Gripping a greasy strand with charged neighbours: a nanobody against a ubiquitin-like domain

How does a binder hold a surface that is oily in one place and charged right beside it? That is the problem posed by this site on a ubiquitin-like domain-containing protein from Percomorphaceae, a large group of fishes. Its F12, W83, V85, I87 and P88 offer hydrophobic surface that water covers poorly, and a binder can gain by covering it. Close by sit the positive charges of R56, K62 and R63, with the negative D61 among them. Oily side chains suit the first group, while the second calls for partners that tolerate or balance charge. The strands also expose backbone groups that can take part in hydrogen bonds.

Everything said here about binding, structures and outcomes alike, comes from computed models, and none of it has been measured.

Target sequence: MGEIYQVVVQDFTGKKICIDLCHTEEEMQRFTVGQLKEKITEKLPEAAGKLREEIRLTFADKRLEGDTSLLSEYGIHHLSIIWMVTIPVTSHM

The binder is a nanobody, a single antibody domain that makes contact mainly through three loops, CDR1, CDR2 and CDR3. Residues are numbered sequentially along the chain, not by an antibody scheme.

Starting binder sequence: EVQLQASGGGFVQPGGSLRLSCAASGATFSNSIMGWFRQAPGKEREFVSAIIFLEREVHYYADSVKGRFTISRDNSKNTVYLQMNSLRAEDTATYYCAWGSLYGPGAGYDYWGQGTQVTVSS

Computed backbone of the complex, before any changes:
Amino acid sequence: MGEIYQVVVQDFTGKKICIDLCHTEEEMQRFTVGQLKEKITEKLPEAAGKLREEIRLTFADKRLEGDTSLLSEYGIHHLSIIWMVTIPVTSHM
Amino acid sequence: EVQLQASGGGFVQPGGSLRLSCAASGATFSNSIMGWFRQAPGKEREFVSAIIFLEREVHYYADSVKGRFTISRDNSKNTVYLQMNSLRAEDTATYYCAWGSLYGPGAGYDYWGQGTQVTVSS
């Protein structure tokens, strides 16, 4: 079985969701915050079709800012636990 | 340092109401989240409600409490409330409040209050 790189996303309700990212270290080193948000929205039915700015992520003592920033720049690795808050962006206007 | 004091628990008959308070010191109600959780004996802690303090307040409720519980805050105090109406036996639990910053150091709910007991019984 090939390698798989994963992170664990814990939302504000305490639920943990395992997210499959990629299959190589090279891919993991280039994985972005925006790509992580896409993977998360694929796993969450209520988030389908929502804007990515609705998801706020924190790892350790740092907020993950900028969709083009690399996960590796934050020190995120296999099975890192990432804190998530989902915020509706004025979707009822 | 953030300190949280949960209060307002008690004994109540089914269908009754209680209001829980979570007084916070050292916490800010800006770019932050306050959550209510509960744990019954022999069960895992479960999410009840949360209030997020951003440009506007965003309120969240577990499905089991929607329409019965209302989370709010006092504008003049660092206090969050959980108004619990139409209480049922299954709401019996120790209720905990928790606070976390959405910015800066820390991840998730870093600070937890002591519990307050809610018992719903005939």
């Amino acid at each position: 079985m090939g390698e798989i790189y994963q992170v664990v996303v814990q939302d504000f309700t305490g639920k943990k969701i395992c997210i499959d990212l990629c299959h190589t270290e090279e891919e993991m080193q280039r994985f972005t915050v925006g790509q992580l948000k896409e993977k998360i929205t694929e796993k969450l039915p209520e988030a389908a079709g929502k804007l990515r700015e609705e998801i706020r992520l924190t790892f350790a003592d740092k907020r993950l800012e900028g969709d083009t920033s690399l996960l590796s720049e934050y020190g995120i690795h296999h099975l890192s636990i990432i804190w998530m808050v989902t915020i509706p962006v004025t979707s009822h206007m | 340092e953030v300190q949280l004091q949960a209060s307002g628990g008690g004994f109540v008959q089914p269908g009754g109401s209680l209001r829980l308070s979570c007084a916070a010191s050292g916490a800010t109600f800006s770019n932050s989240i306050m959550g209510w959780f509960r744990q019954a004996p022999g069960k895992e802690r479960e999410f009840v409600s949360a209030i997020i303090f951003l440009e506007r307040e965003v309120h969240y409720y577990a499905d089991s409490v929607k329409g019965r519980f209302t989370i709010s805050r006092d504008n003049s105090k660092n206090t969050v409330y959980l108004q619990m109406n139409s209480l049922r036996a299954e709401d019996t639990a120790t209720y905990y409040c928790a606070w976390g910053s959405l910015y800066g150091p820390g991840a998730g709910y870093d600070y937890w209050g002591q519990g307050t007991q809610v018992t719903v019984s005939s």

In the starting model, binder I33 (CDR1) and framework residues F37, F47 and Y60 gather around target F12 and T13. From CDR2, L54, R56 and V58 reach target R56, I87 and P88. From CDR3, L102 meets V85, Y103 meets R56 and R63, and Y109 meets F12 and W83. This binder is the first parent sequence. Each mutant below is compared with the parent sequence of the moment, which is replaced only when a mutant outranks it.

Q: G108A adds a single methyl group in CDR3, where the binder's glycine only grazes target W83. Does a little more surface matter here?

A: The mutant ranks level with the parent sequence, which stays in place. A108 now rests against W83, a fuller contact than glycine had. One methyl group is probably too small an addition to shift the computed binding.

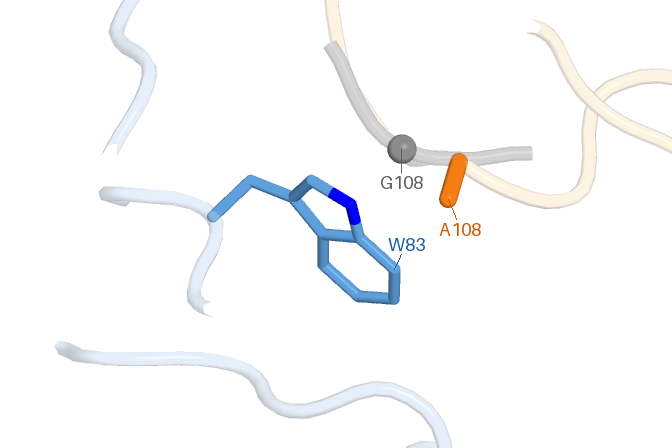
G108A in close-up, with the old side chain in gray, the new one in orange and target W83 in blue. Each close-up shows one of several predicted models, with close polar atoms joined by dashes; the text counts only contacts that most of the models share.

Q: Two CDR3 mutations come together: Y103F and Y109E. Binder Y103 hydrogen-bonds to target R56 and lies against R63. Y109 packs against F12 and W83, and its side chain hydrogen-bonds to the backbone of F12. Can the loop do without both hydroxyls and one of the rings?

A: Computed binding goes down, and the parent sequence is kept. The model finds no reliable placement for this mutant, so there are no new contacts to read. Glutamate puts a negative charge where an aromatic ring met F12 and W83, which may be the cause, but the pair cannot be separated here.

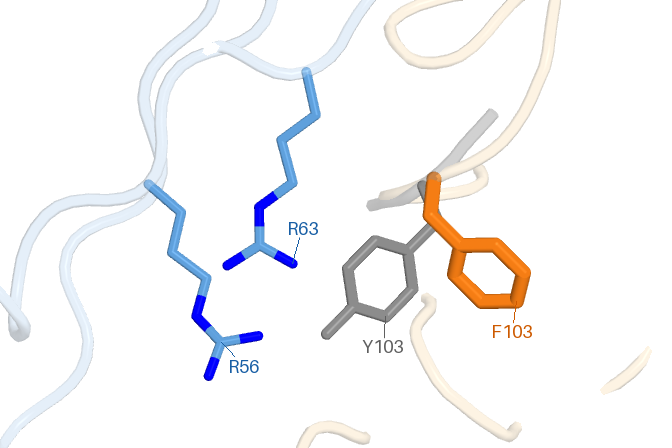
Y103F in close-up, the mutant laid onto the earlier design's pose, with target R56 and R63.

Q: Y109Q changes the same CDR3 tyrosine alone. Glutamine is polar but uncharged, and can still form hydrogen bonds. Is that enough to replace a residue that packs against F12 and W83 and bonds to the backbone of F12?

A: This mutant scores below the parent sequence, which remains. Again the model gives no trustworthy pose. With no charge to blame this time, the likelier loss is the aromatic ring itself, which glutamine cannot replace beside F12 and W83.

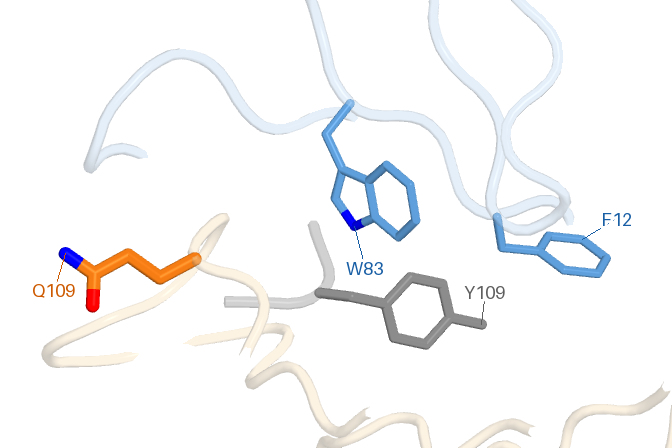
Y109Q in close-up, the mutant laid onto the earlier design's pose, with target F12 and W83.

Q: L102A trims a CDR3 leucine that packs against target V85 down to a methyl group. How much does the site depend on that side chain?

A: There is no real change in rank, and the parent sequence stands. A102 makes only slight contact with T58 and W83, while binder V58, over in CDR2, now also meets I87. That new contact may make up for the lost leucine surface.

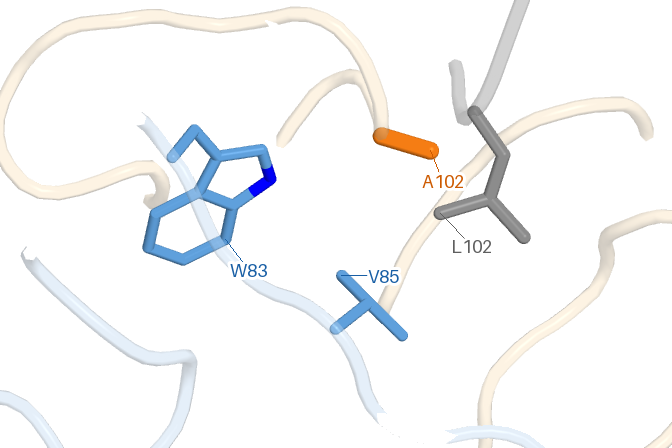
L102A in close-up, with target W83 and V85.

Q: G106S gives a CDR3 glycine a small polar side chain. The glycine just brushes target T58 and A60. What might a serine do here?

A: The mutant ranks higher and becomes the new parent sequence. Yet S106 itself holds no lasting contact with the target. The gains appear at its neighbours and beyond: Y103 now packs against D61, A107 against W83, and V58 against I87. The benefit therefore looks indirect, and the contacts do not show how serine brings it about.

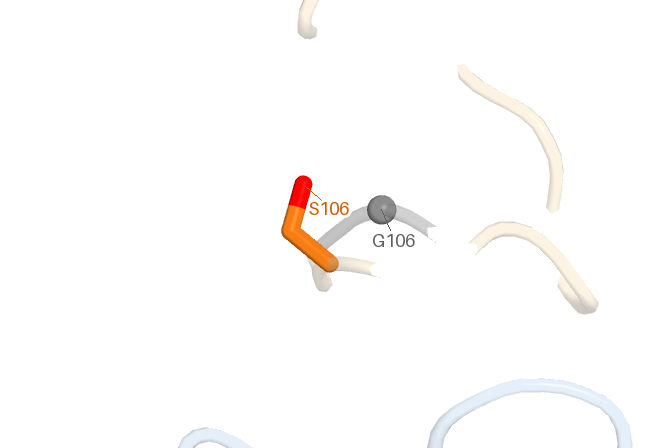
G106S in close-up, the old binder laid onto the new pose, with no target residue close enough to be drawn.

Q: G100I places a large, branched, oily side chain near the start of CDR3, where the parent's glycine scarcely meets target W83. Is there room for it?

A: Computed binding goes down sharply, so the mutation is dropped. I100 does pack against W83, and binder A50 and I52 now reach F12. In exchange, binder E55 loses its salt bridge with target R56, V58 loses I87, and Y60 loses its hydrogen bond to the backbone of T86. A side chain this bulky probably forces the binder to sit differently.

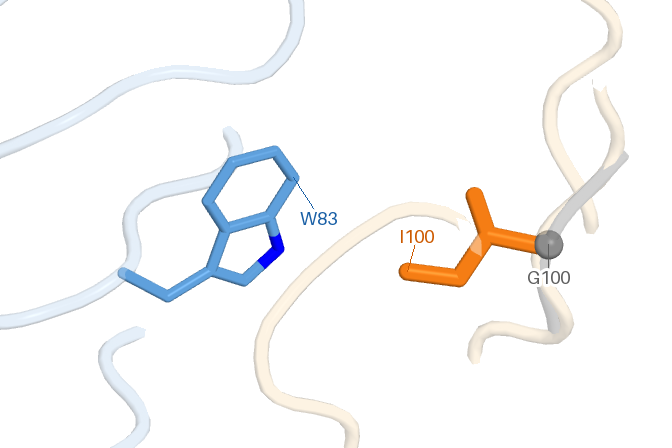
G100I in close-up, the old binder laid onto the new pose, with target W83.

Q: S106F replaces the serine gained earlier with a large aromatic ring. The serine has no steady partner on the target. Can a bigger side chain find one?

A: It cannot, and the mutant scores below the parent sequence, which keeps S106. F106 also lacks a lasting target contact, and L54 in CDR2 no longer packs against target R56. A large oily ring with no partner on the target is a likely burden.

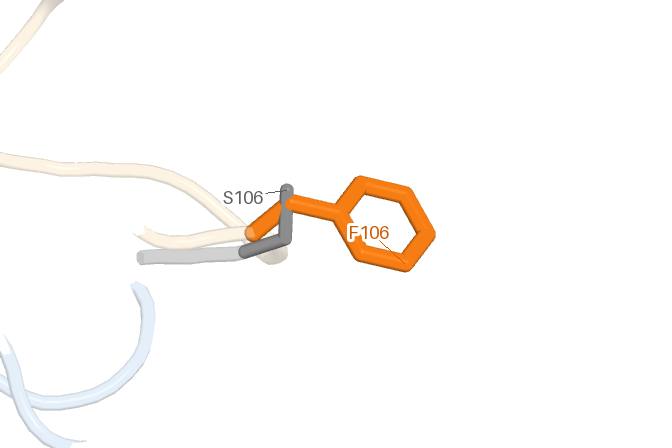
S106F in close-up, with no target residue close enough to be drawn.

Q: Y103F returns, now paired with D110K. In this parent, binder Y103 packs against target T58, D61 and R63. D110, at the end of CDR3, has no steady target contact. What do a lost hydroxyl and a reversed charge do together?

A: The pair ranks lower and is set aside. F103 keeps T58 and R63 but loses D61, K110 finds no steady partner, and L54 lets go of target R56. Swapping a negative charge for a positive one near a site rich in arginine and lysine may hurt, though this mutant alone cannot assign the blame.

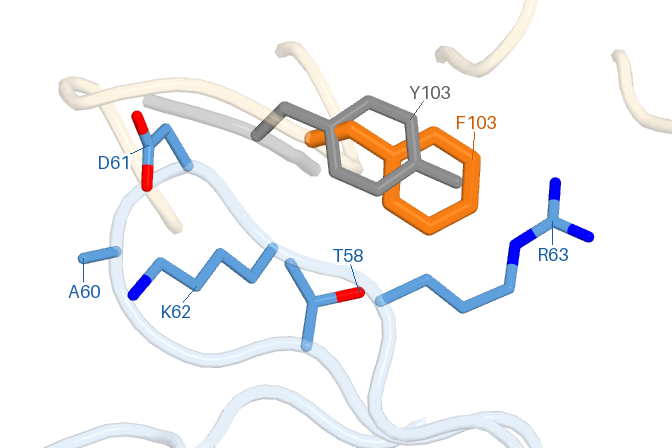
Y103F in close-up, with target T58, A60, D61, K62 and R63.

Q: Y103F is now made alone, with D110 left as it was. The tyrosine still packs against T58, D61 and R63. Does its hydroxyl earn its place?

A: Apparently not: this mutant scores above the parent sequence and takes over that role. F103 keeps all three contacts and adds K62. Elsewhere, binder E55 and R56 pack against I87, and the backbone of S101 hydrogen-bonds to W83. The less polar ring may simply suit this packed position better. The result also points to D110K as the likelier trouble in the previous pair.

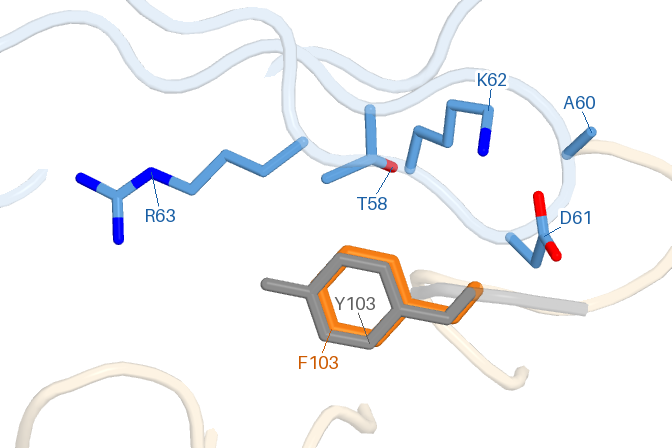
Y103F in close-up, with target T58, A60, D61, K62 and R63.

Q: L54Y puts a ring with a hydroxyl in CDR2, in place of a leucine that packs against target R56 and I87. Does the new chance of a hydrogen bond pay for the change?

A: Computed binding goes down, and L54 stays. Y54 packs against R56 and R63 and hydrogen-bonds to R63, but no longer meets I87. Other contacts go too: F37 with G14, E55 with I87, and the S101 backbone bond to W83. The larger, more polar side chain seems a poorer match here than compact, oily leucine.

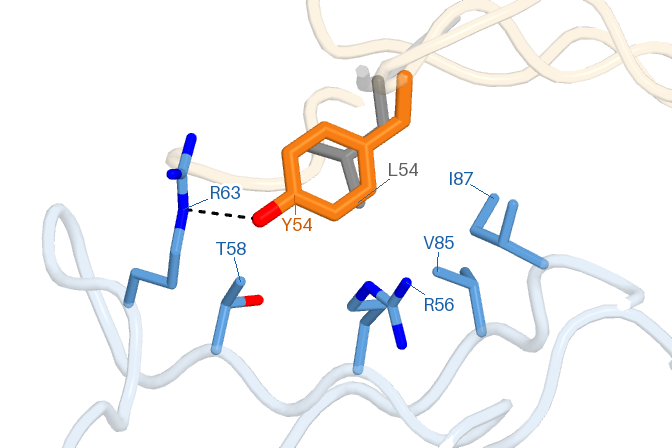
L54Y in close-up, with target R56, T58, R63, V85 and I87.

Q: S30R and M34I both fall in CDR1, and neither original residue has a steady contact with the target. Can mutations away from the contact surface still matter?

A: Together they do, since the mutant ranks lower and the parent sequence holds. Neither R30 nor I34 gains a lasting target contact. The one listed loss is the packing of framework Y60 against T86, which is too little to explain the result or to say which mutation is responsible.

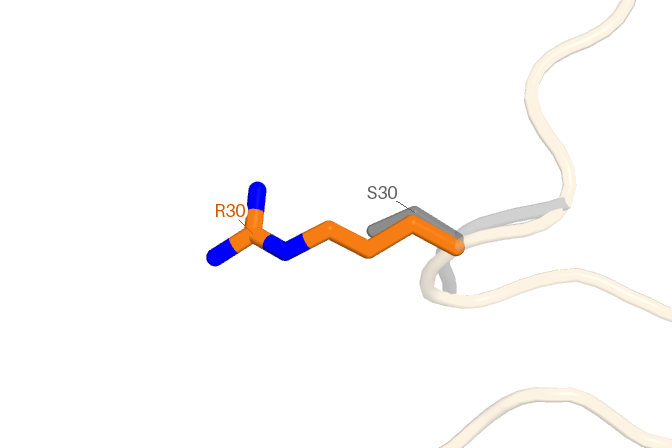
S30R in close-up, with no target residue close enough to be drawn.

Q: L54Y is tried again, this time with P105T in CDR3. The leucine packs against target R56 and I87, while P105 has no steady target contact. Does the tyrosine fare better in this company?

A: No, the pair scores below the parent sequence and is not kept. Y54 now touches R56, T58, R63, V85 and I87 and hydrogen-bonds to R63, a broader reach than before. Even so, F37 loses G14, E55 loses I87 and Y60 loses T86. More contact at one residue does not guarantee better computed binding, and P105T may share the blame.

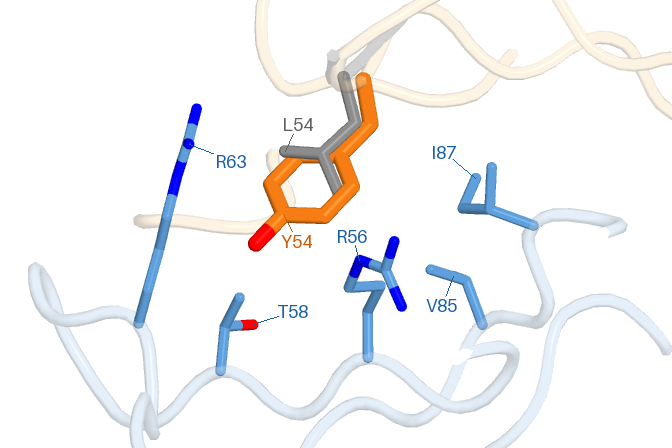
L54Y in close-up, with target R56, T58, R63, V85 and I87.

Q: I52L swaps one oily CDR2 side chain for another of equal size but different branching. The isoleucine packs against target V85 and I87. Can the site tell them apart?

A: In the model it can, because the mutant ranks lower and I52 remains. L52 still meets V85 and I87, but I33 loses F12, F37 loses G14, and the S101 backbone bond to W83 disappears. The changed side-chain shape is the probable cause, felt by the neighbours more than at position 52.

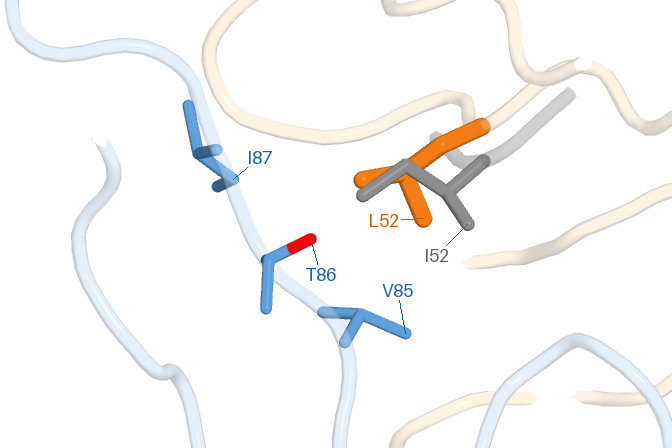
I52L in close-up, with target V85, T86 and I87.

Q: P105T is now tested alone. This CDR3 proline has no steady contact with the target. Might a small polar residue do more?

A: It reaches the target, yet computed binding goes down and P105 is retained. T105 packs against A60, and the backbone of G108 gains a hydrogen bond to Q10. Against that, F37 loses G14 and A107 loses Q10. Gains and losses look nearly even, so the contacts do not really explain the drop.

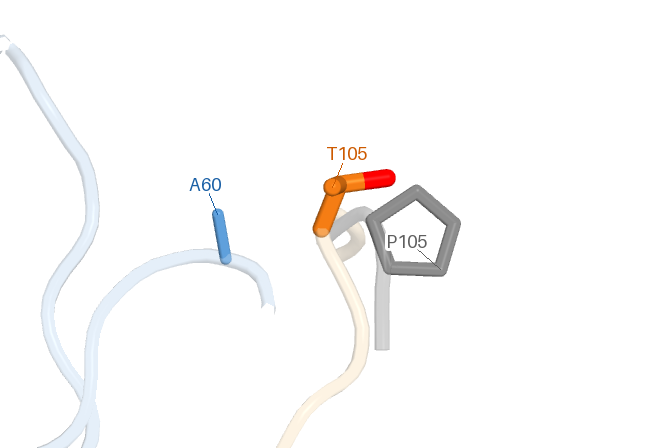
P105T in close-up, with target A60.

Q: Y109N brings another polar, ringless residue to position 109. In the current parent, the tyrosine packs against F12, G14 and W83, and its side chain hydrogen-bonds to the backbone of F12. Does the improved binder now tolerate the loss?

A: It does not. The mutant ranks far below the parent sequence, which is unchanged, and the model offers no dependable pose. As with glutamine, the missing aromatic ring beside F12 and W83 is the simplest explanation.

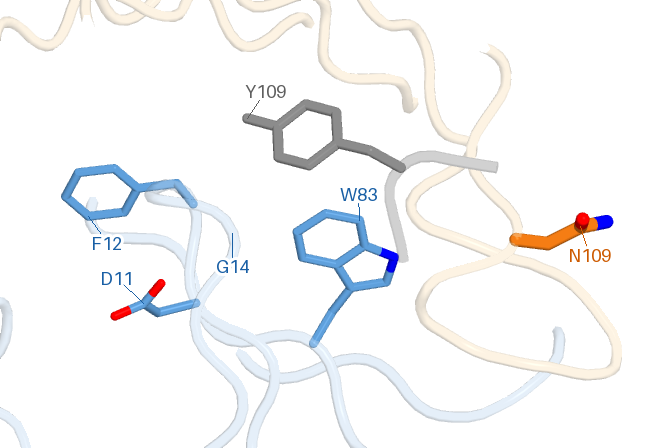
Y109N in close-up, the mutant laid onto the earlier design's pose, with target D11, F12, G14 and W83.

Q: F103K and G104D bring opposite charges to neighbouring CDR3 positions. F103 packs against T58, D61, K62 and R63, and G104 only skims A60. Can charge do the work of an aromatic ring?

A: Computed binding falls steeply, and both mutations are rejected. K103 keeps only D61, and D104 finds no steady partner. N31 gains D61, but F37 loses G14, and I52 and L54 both lose I87. A positive lysine near K62 and R63 is a likely problem, although G104D could contribute.

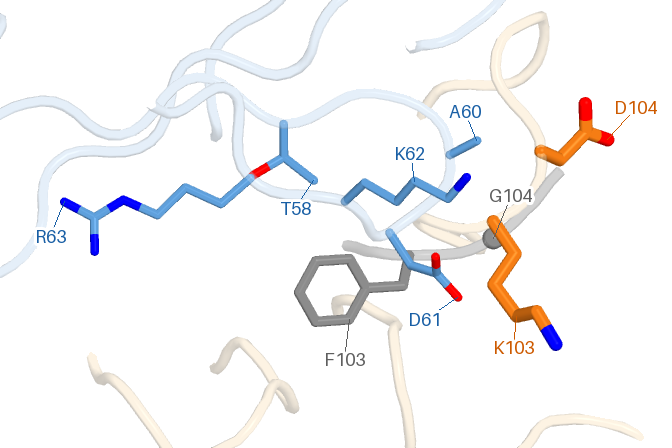
F103K and G104D in close-up, with target T58, A60, D61, K62 and R63.

Q: A107P and G108S alter two small CDR3 residues side by side. A107 packs against Q10, I81, I82 and W83, while G108 touches Q10 and W83 only lightly. Will slightly larger residues fit?

A: The pair scores below the parent sequence, so A107 and G108 stay. P107 keeps I81 and W83 but loses Q10 and I82, and S108 touches no more than glycine did. G104 gains a backbone-to-backbone hydrogen bond with A60, while F37 loses G14 and Y60 loses T86. Proline may be too bulky where alanine nestles, but the two mutations are not separated.

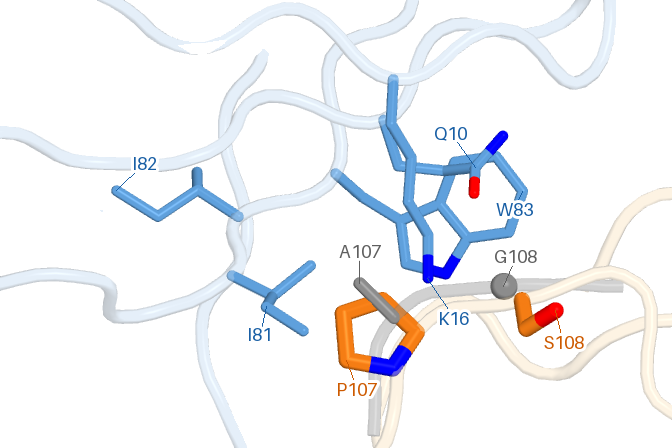
A107P and G108S in close-up, with target Q10, K16, I81, I82 and W83.

Q: M34I returns from CDR1, now joined by L102F in CDR3. M34 has no steady target contact. L102 packs against W83, and its backbone hydrogen-bonds to T58. What does a ring offer at position 102?

A: Computed binding goes up, and this mutant becomes the parent sequence. F102 keeps the backbone bond and the contact with W83, and adds packing against T58 and V85. I34 still has no lasting target contact. The wider aromatic surface is a plausible reason for the gain, but M34I came with it and its share is unknown.

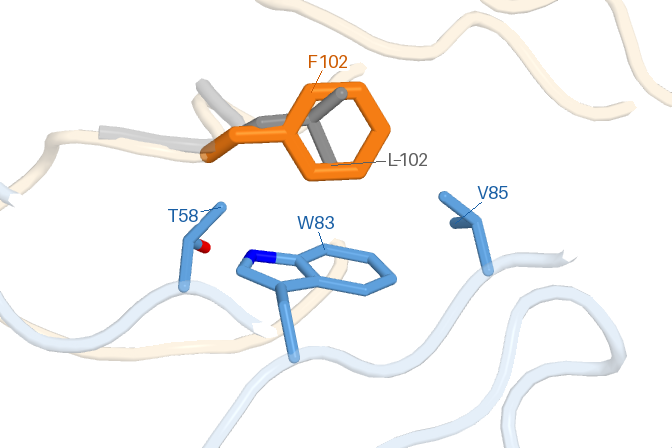
L102F in close-up, with target T58, W83 and V85.

This last mutant is the best design overall. It carries M34I, L102F, Y103F and G106S, and it ranks far above the starting binder, with a confidently predicted interface.

Final binder sequence: EVQLQASGGGFVQPGGSLRLSCAASGATFSNSIIGWFRQAPGKEREFVSAIIFLEREVHYYADSVKGRFTISRDNSKNTVYLQMNSLRAEDTATYYCAWGSFFGPSAGYDYWGQGTQVTVSS

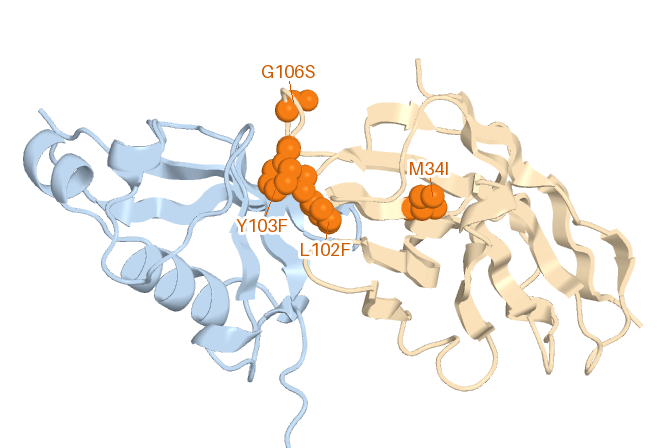
The whole final complex, with the target in pale blue, the binder in pale orange, and the side chains that differ from the start as orange spheres.

What does this target want from a binder? Around F12 and W83, the predictions favor an aromatic residue at position 109. Tyrosine packs there and also bonds to the F12 backbone, while glutamine and asparagine each fail alone, as does glutamate paired with Y103F. Binder I33, F37, F47 and Y60 complete this patch in the final model, though none of them was varied.

Along V85, I87 and P88, the predictions favor compact, oily side chains: isoleucine rather than leucine at 52, and leucine rather than tyrosine at 54. V58 supports them, and E55 pairs its negative charge with target R56 and R63; neither was tested by mutation.

Beside T58, D61, K62 and R63, phenylalanine at 103 is favored over tyrosine when changed alone, and lysine with G104D does badly. Phenylalanine at 102 looks promising but arrived with M34I, and trimming the original leucine to alanine made little difference in the starting binder.

In the rest of CDR3, the predictions favor restraint: glycine rather than isoleucine at 100, proline rather than threonine at 105, and serine rather than glycine or phenylalanine at 106. Alanine at 108 is neutral, while A107P with G108S is unfavorable. The things to avoid are polar replacements for Y109, bulk where a small residue fits, and the assumption that a new contact must mean stronger predicted binding.